# Substitutions in an antibody Fv against a helix-hairpin-helix protein

The target is a helix-hairpin-helix DNA-binding motif class 1 domain-containing protein from unclassified Acidobacteriota, possibly one domain of it.

Target sequence: MRVTAIVLLIINLNTASVQQLQSLPGIGPALARRIVDFREKNHGFKRVEELLAVPGISEKRWRAIRDKVEVTPVGGNQAGVSGPHSPPRLLCELCEEGNITE

Starting Fv, numbered sequentially along each chain: VH: EVQLQESGPGLVQPSQSLSITCTVSGFSISDYFIHWVRQSPGKGLEWLGVIYMFGVTKYNAAFISRLSISKDNSKSQVFFKMNSLQTNDTAIYFCVRVDIGDPHLDYWGQGTLVTVSA VL: DVLMTQTPLSLPVSLGDQASISCRSSQTLVDSDGEADLEWYLQKPGQSPKLLIYKSSNRASGVPDRFSGSGSGTDFTLKISRVEAADLGVYYCFQGLARPPTFGGGTKLEIK

A model of the two together, with the target as the first chain:
């Protein structure tokens, strides 16, 4: 388990609150709400790149946050619950793009 | 070697539509962002829009009502269309490659001059 | 839109001179990482723009060290310590942090 009581190193785009999203570089209240609005309208994020579709997210801002976020499957067992038992998915989320294109 | 080449009509009459094709070689457009920028005497360099590798587009708000960008990955082509041209749309139009990991305007096409004249 | 104002519009120099070009943005370009996200491009006659400087002060690959960038928040400077013929053209500052991306009006570096 890569999650400890003192550190959530990576923010899950599909479960993070507006407040948690604001911890990301360059993400204020307005952008955080747009991220949440996007995930509700589109039934979650499937890839980190989908942040680029969110109004106001520039490529430079996306570049700054891409390694600080993760995506779990929409409706995963623990994806919708904010709690100390979140699944440890850090490294697998970072390598999914290469696998998916194959 | 990375190359981008714009192909456009040259001369367009007012109120007509502009279509430009950007043909690329040396890389796959499925792996990069493709931006459109124009250069005119009146406004200098202006960013127009972008198409991402997964097909989503974003446009400059000043152009969003009349601009569309699309692509065909298998043909290595990006398509730019702008409706309702006016004389102040006379410009050199560029397609530009941007790396997702290092998002700078790093490779530009040579540009195609579009003149809007009655 | 973020307004990018460059001065001077034209900068005549002799070869070997130092040149200094200013760019001012209408809002801060400092990103959340504390670095200013300002870029400089050179467009030589008949060519497309090419990246010189990114993140205010970092030289792009292959750019000679006589080019240096500096700046704070909204005020940025590009310096060329010894102008060569290959440096002539129009210099543009650019921001891509805020939407839409915007360019300065350009500064033409030319022989007096």
């Amino acid at each position: 388990m890569r999650v400890t009581a003192i550190v959530l190193l990576i923010i899950n785009l599909n479960t993070a609150s507006v407040q948690q999203l604001q911890s990301l570089p360059g993400i204020g209240p307005a952008l955080a709400r747009r991220i949440v609005d996007f995930r509700e309208k589109n039934h979650g994020f499937k890839r980190v790149e989908e942040l680029l579709a969110v109004p106001g997210i520039s490529e430079k801002r996306w570049r700054a946050i891409r390694d600080k976020v993760e995506v779990t499957p929409v409706g995963g067992n623990q994806a919708g619950v904010s709690g100390p038992h979140s699944p440890p998915r850090l490294l697998c989320e970072l390598c999914e793009e290469g696998n998916i294109t194959e | 070697e990375v190359q981008l080449q714009e192909s456009g009509p040259g001369l367009v009459q007012p109120s007509q539509s502009l279509s430009i094709t950007c043909t690329v070689s040396g890389f796959s457009i499925s792996d990069y962002f493709i931006h459109w920028v124009r250069q005119s005497p009146g406004k200098g360099l202006e960013w127009l829009g972008v198409i991402y590798m997964f097909g989503v587009t974003k446009y400059n708000a000043a152009f969003i009502s009349r601009l569309s960008i699309s692509k065909d990955n298998s043909k290595s082509q990006v398509f730019f269309k702008m409706n309702s041209l006016q004389t102040n749309d006379t410009a050199i139009y560029f397609c530009v490659r941007v790396d997702i990991g290092d998002p700078h305007l790093d490779y530009w096409g040579q540009g195609t001059l579009v003149t809007v004249s009655a | 839109d973020v307004l990018m104002t460059q001065t001077p519009l034209s900068l005549p120099v002799s070869l070997g001179d130092q040149a200094s070009i200013s760019c001012r943005s209408s809002q801060t370009l400092v990103d959340s990482d504390g670095e200013a996200d300002l870029e400089w491009y050179l467009q030589k006659p008949g060519q497309s723009p090419k990246l010189l400087i990114y993140k205010s002060s970092n030289r792009a690959s292959g750019v000679p060290d006589r080019f240096s960038g500096s700046g704070s928040g909204t005020d940025f400077t590009l310096k060329i310590s010894r102008v060569e013929a290959a440096d002539l053209g129009v210099y543009y500052c650019f921001q891509g942090l805020a939407r839409p991306p915007t360019f300065g009006g350009g500064t033409k570096l030319e022989i007096k």

All structures and changes in binding described here are predicted, not measured.

## Round 1: light Gly96→Tyr

Light Gly96, in CDR-L3, only grazes target Ser58 and Lys60. Replacing it with tyrosine tends to leave predicted binding alone, so the starting design remains the template for further substitutions. The ring finds no lasting contact, and the heavy chain gains some contacts while losing others.

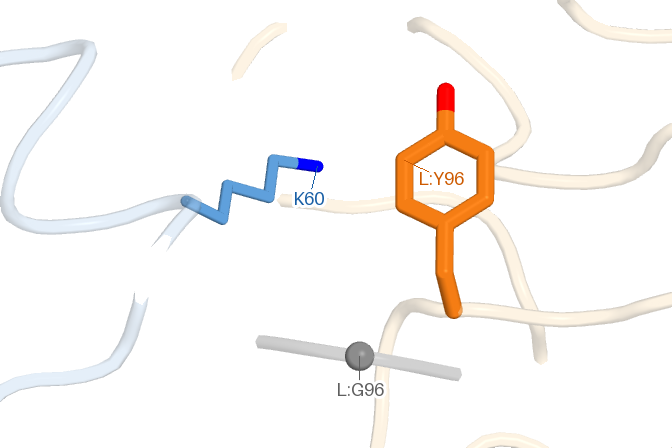
Light Gly96→Tyr near target Lys60, with the old side chain gray, the new one orange and target residues blue. Each close-up shows one of several predicted models, with close polar atoms joined by dashes; some don't hold up in repeat predictions, and the text doesn't count them.

## Round 2: heavy Pro103→Ile + light Asp31→Met

Heavy Pro103, in CDR-H3, rests against target Glu59, Lys60 and Arg63, while light Asp31, in CDR-L1, brushes target Ala64. The variant's predicted affinity probably rises above the template's, and both substitutions are kept.

Heavy Ile103 retains the proline's partners and adds target Trp62, whereas light Met31 has no stable contact here. Fuller hydrophobic packing against the helix may explain the gain, but neither substitution is tested alone.

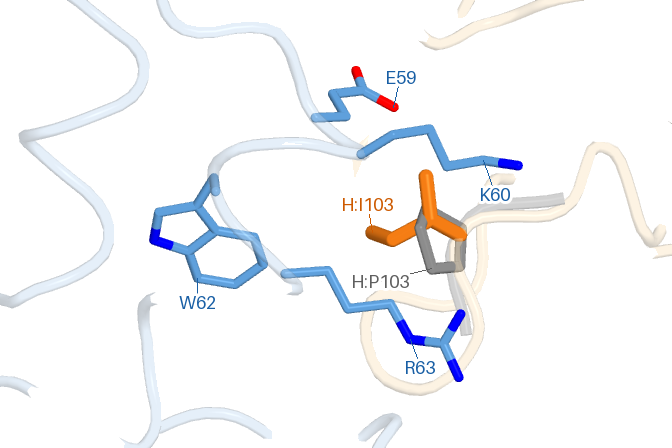
Heavy Pro103→Ile among target Glu59, Lys60, Trp62 and Arg63, with the old binder laid onto the new pose.

## Round 3: heavy Met53→Arg

Heavy Met53, in CDR-H2, lies against target Glu49. The arginine variant is predicted to be strongly affinity-enhancing and becomes the template. Arginine forms a salt bridge with Glu49, which heavy Phe33 now also touches. The gain probably comes from giving this acidic helix residue a positive partner in place of a neutral one.

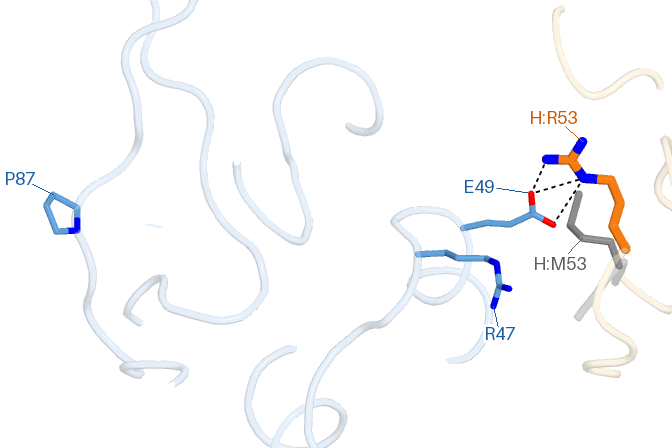
Heavy Met53→Arg with target Arg47, Glu49 and Pro87.

## Round 4: heavy Arg53→Trp + light Ser32→Thr

Heavy Arg53 supplies the new salt bridge, and light Ser32, in CDR-L1, touches target loop residue Pro25. Compared with the template, the binder carrying both substitutions shows a large loss of predicted affinity and is discarded.

No reliable pose emerges. Tryptophan cannot pair its way into a salt bridge with target Glu49, a plausible cause, although the threonine may also contribute.

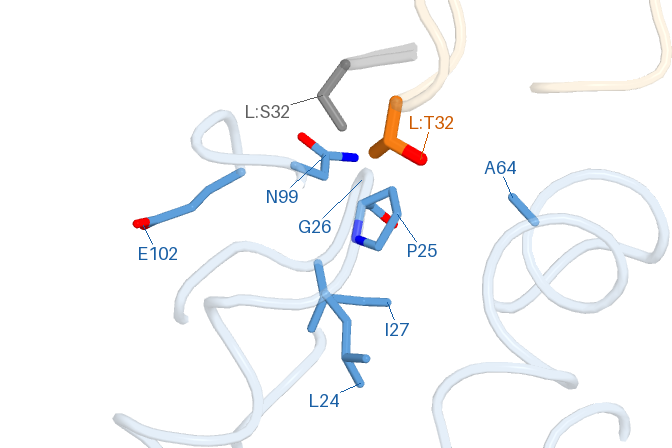
Light Ser32→Thr near target Pro25 and Gly26, with the variant laid onto the earlier design's pose.

## Round 5: heavy Phe33→Leu + light Met31→Arg

Heavy Phe33, in CDR-H1, contacts target Glu49, Leu52, Glu59 and Trp62. In the current template, light Met31 reaches target Pro25, Arg61 and Ala64. The computed verdict on this pair is strongly detrimental, and the template stands.

The complex cannot be modelled with confidence. Leucine may cover less surface than the ring, and arginine may be repelled by target Arg61, but these effects cannot be separated.

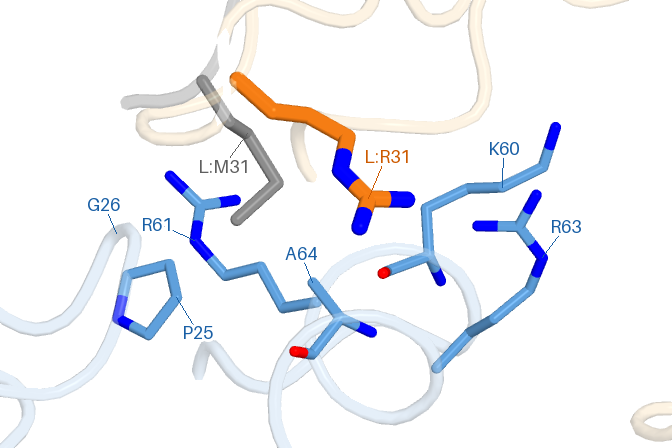
Light Met31→Arg near target Pro25, Arg61 and Ala64, with the variant laid onto the earlier design's pose.

## Round 6: heavy His35→Tyr + heavy Val50→Leu

Heavy His35, in CDR-H1, hydrogen-bonds to target Glu59, which heavy Val50, in CDR-H2, only skims. Together the substitutions tend to worsen predicted binding and are dropped.

The tyrosine keeps the hydrogen bond and adds packing, while the leucine stays marginal. Light Arg99 trades a hydrogen bond to the target Ile57 backbone for a salt bridge with Glu59, and heavy Phe33 and Val56 lose target Glu49 and Ala53, respectively. Two larger side chains may crowd this site and displace their neighbors.

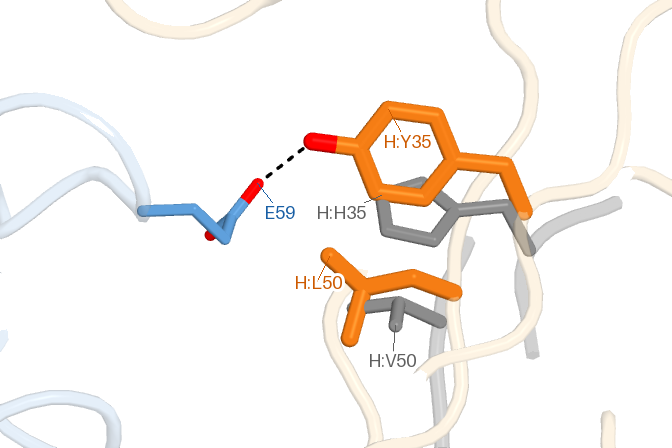
Heavy His35→Tyr + heavy Val50→Leu beside target Glu59.

## Round 7: heavy Phe54→Asp + heavy Lys58→Trp

In CDR-H2, heavy Phe54 leans on target Glu49, and heavy Lys58 touches target Ala53 and hydrogen-bonds to its backbone. The variant's predicted affinity probably sinks far below the template's, so it is set aside.

Its pose is too uncertain to yield contacts. Aspartate would bring negative charge near Glu49, and tryptophan would probably struggle to reproduce the lysine's hydrogen bond. Either could account for the loss.

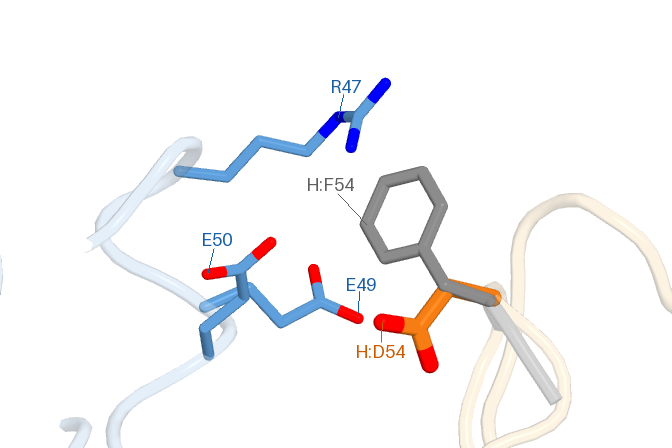
Heavy Phe54→Asp near target Arg47, Glu49 and Glu50, with the variant laid onto the earlier design's pose.

## Round 8: light Ser32→Val

Light Ser32 sits against target Pro25. The valine variant is predicted to be affinity-lowering, and serine stays. Valine touches the same proline, so the contacts do not explain the loss. A branched side chain may suit this position poorly, which would also fit the threonine variant of round 4.

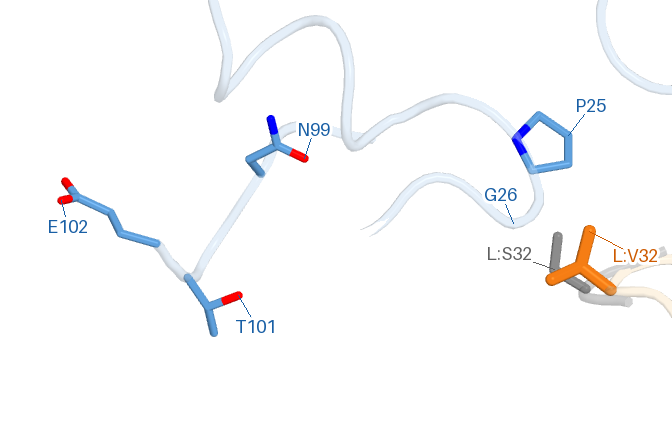
Light Ser32→Val beside target Pro25 and Gly26.

## Round 9: light Ala98→Glu

Light Ala98, in CDR-L3, makes no persistent contact with the target. Relative to the template, the binder carrying glutamate shows a gain in predicted affinity and is carried forward.

Glutamate forms a salt bridge with target Arg61, against which light Leu97 now also packs. The longer, acidic side chain apparently reaches a positive charge that alanine leaves unused.

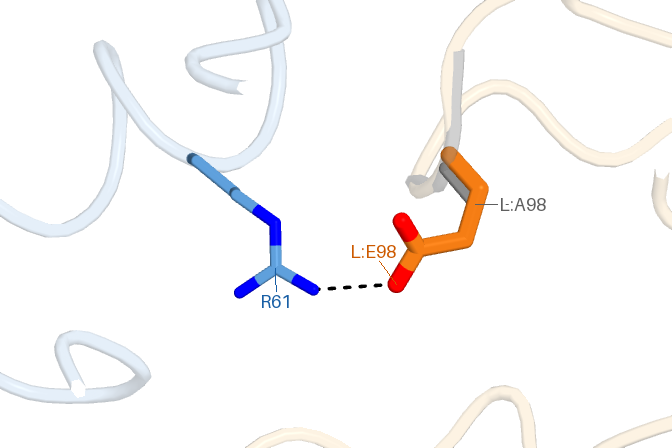
Light Ala98→Glu with target Arg61.

## Round 10: heavy Phe54→Tyr

The ring of heavy Phe54 contacts target Glu49. Tyrosine here is judged inconsequential for predicted binding and is not adopted. It keeps that contact and reaches target Arg47, while heavy Arg53 adds packing and a backbone hydrogen bond with Glu49. The shared ring probably does what this position needs, and the extra contacts bring no evident benefit.

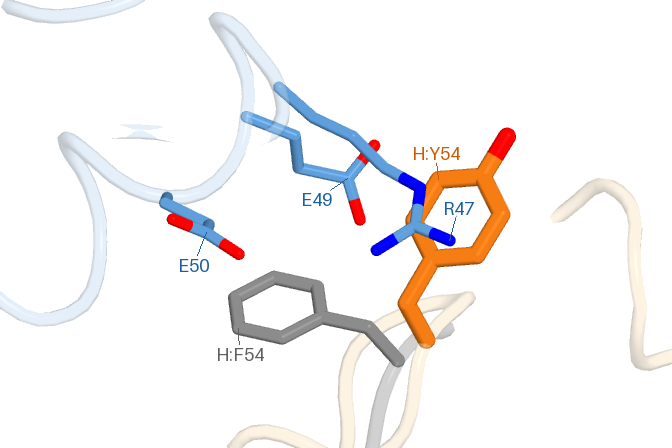
Heavy Phe54→Tyr with target Arg47, Glu49 and Glu50.

## Round 11: heavy Asp102→Tyr + light Met31→Leu

Heavy Asp102, in CDR-H3, hydrogen-bonds through its backbone to target Arg63, and light Met31 now touches target Arg61 and Ala64. This pair tends to leave predicted binding as it is, and the template is unchanged.

Heavy Tyr102 preserves the hydrogen bond, which needs no particular side chain. Light Leu31 keeps target Arg61 and exchanges Ala64 for Gly26, while light Leu97 loses Arg61. Both positions appear tolerant, though opposing effects could cancel.

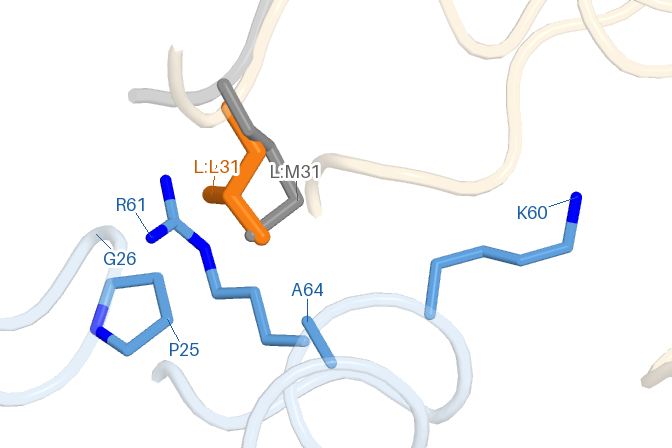
Light Met31→Leu near target Gly26, Arg61 and Ala64.

## Round 12: light Asp37→Tyr + light Gly96→Ala

Light Asp37, in CDR-L1, forms salt bridges with target Lys60 and Arg63, and light Gly96 lies at the edge of contact with target Ser58 and Lys60. The variant's predicted affinity probably falls well below the template's, and neither substitution is retained.

Both new residues pack against Lys60, and heavy Ile103 gains a backbone hydrogen bond to it, but the aspartate's two salt bridges vanish. Their loss is the likelier cause, since light position 96 tolerated tyrosine in round 1, although the alanine is not tested separately.

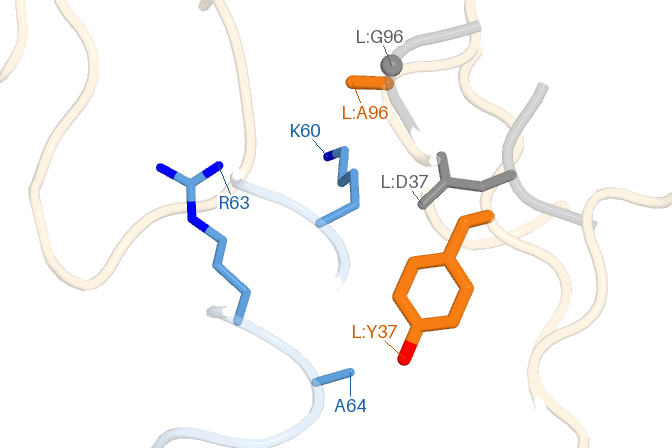
Light Asp37→Tyr + light Gly96→Ala with target Lys60, Arg63 and Ala64.

## Round 13: heavy Val56→Leu

Heavy Val56, in CDR-H2, rests on target Ala53. The leucine variant is predicted to be affinity-preserving, and valine remains. Leucine extends the contact to target Leu52, and heavy Phe54 picks up target Arg47. Either aliphatic side chain seems sufficient for this small hydrophobic patch.

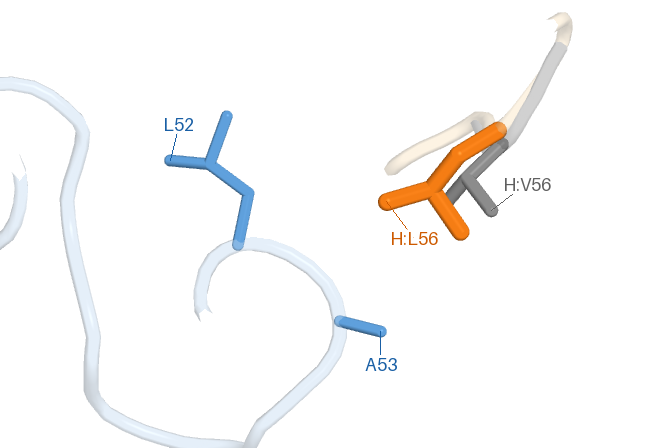
Heavy Val56→Leu against target Leu52 and Ala53.

## Round 14: heavy Arg53→Gly

Heavy Arg53 pairs with target Glu49. In comparison to the template, the binder carrying glycine shows a loss of predicted affinity and is not kept.

Glycine makes no sustained contact. Heavy Phe54 gains target Arg47, but heavy Phe33, heavy Ile103 and light Met31 lose target Glu49, Trp62 and Ala64, respectively. Removing the salt bridge may therefore loosen the wider interface.

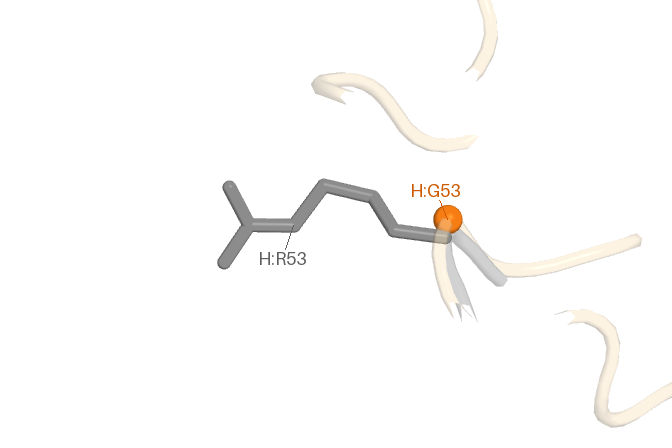
Heavy Arg53→Gly, with the old binder laid onto the new pose and no target residue close enough to be drawn.

## Round 15: heavy Arg53→His

The template again offers the salt bridge from heavy Arg53 to target Glu49. The computed verdict on histidine is detrimental, so arginine stays.

Histidine touches Glu49 without forming a salt bridge. Heavy Ile100 gains target Trp62, but heavy Phe33 loses Glu49 and heavy Tyr52 loses its hydrogen bond to target Glu59. Histidine is shorter and mostly uncharged, and its result, alongside methionine, tryptophan and glycine, suggests that this position needs arginine's charge and reach.

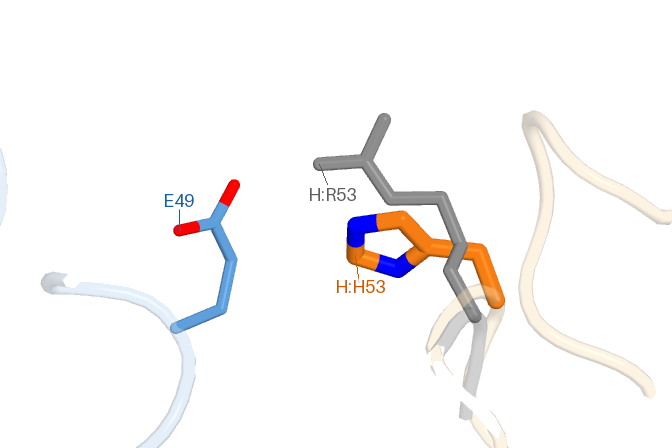
Heavy Arg53→His beside target Glu49.

## The final design

The best design is the round 9 template, carrying heavy Met53→Arg + heavy Pro103→Ile + light Asp31→Met + light Ala98→Glu. It is predicted to bind far better than the start, with a confidently modelled interface.

Final sequence: VH: EVQLQESGPGLVQPSQSLSITCTVSGFSISDYFIHWVRQSPGKGLEWLGVIYRFGVTKYNAAFISRLSISKDNSKSQVFFKMNSLQTNDTAIYFCVRVDIGDIHLDYWGQGTLVTVSA VL: DVLMTQTPLSLPVSLGDQASISCRSSQTLVMSDGEADLEWYLQKPGQSPKLLIYKSSNRASGVPDRFSGSGSGTDFTLKISRVEAADLGVYYCFQGLERPPTFGGGTKLEIK

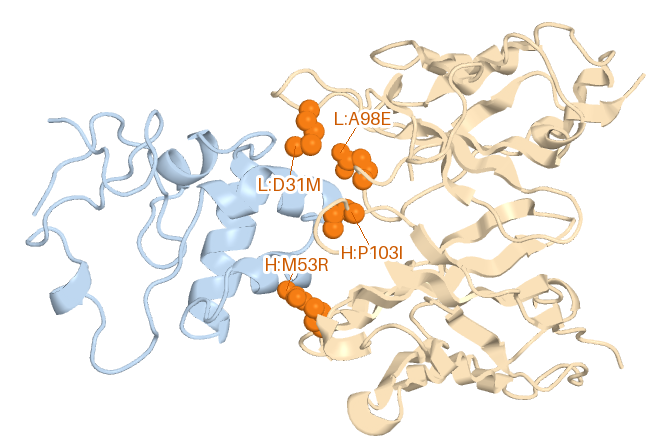
The final complex, with the target pale blue, the binder pale orange and side chains that differ from the start as orange spheres.

## What the target wants from a binder

The predictions favor complementary charges on the target's helices. The clearest cases, each isolated by a single substitution, are arginine at heavy 53 opposite target Glu49 and glutamate at light 98 opposite target Arg61. Light Asp37 and Glu39 complete the pattern by pairing with target Lys60, the aspartate also with Arg63.

Around these charges, the favored design packs aromatic heavy Phe33 and Tyr52 against target Leu52 and Glu59, and hydrophobic heavy Ile103 against target residues including Trp62. Heavy His35 and Lys58 supply hydrogen bonds to target Glu59 and the Ala53 backbone. Support for these positions comes from contacts and paired substitutions, so it is less direct. Heavy 54 accepts either phenylalanine or tyrosine, and heavy 56 either valine or leucine.

The predictions disfavor giving up salt bridges for packing, branching at light 32 and enlarging heavy 35 and 50 together. More tentatively, they warn against placing like charges near target Glu49 or Arg61. Added contacts alone often leave predicted affinity unchanged, whereas the single substitutions that raise it each supply a missing charge partner.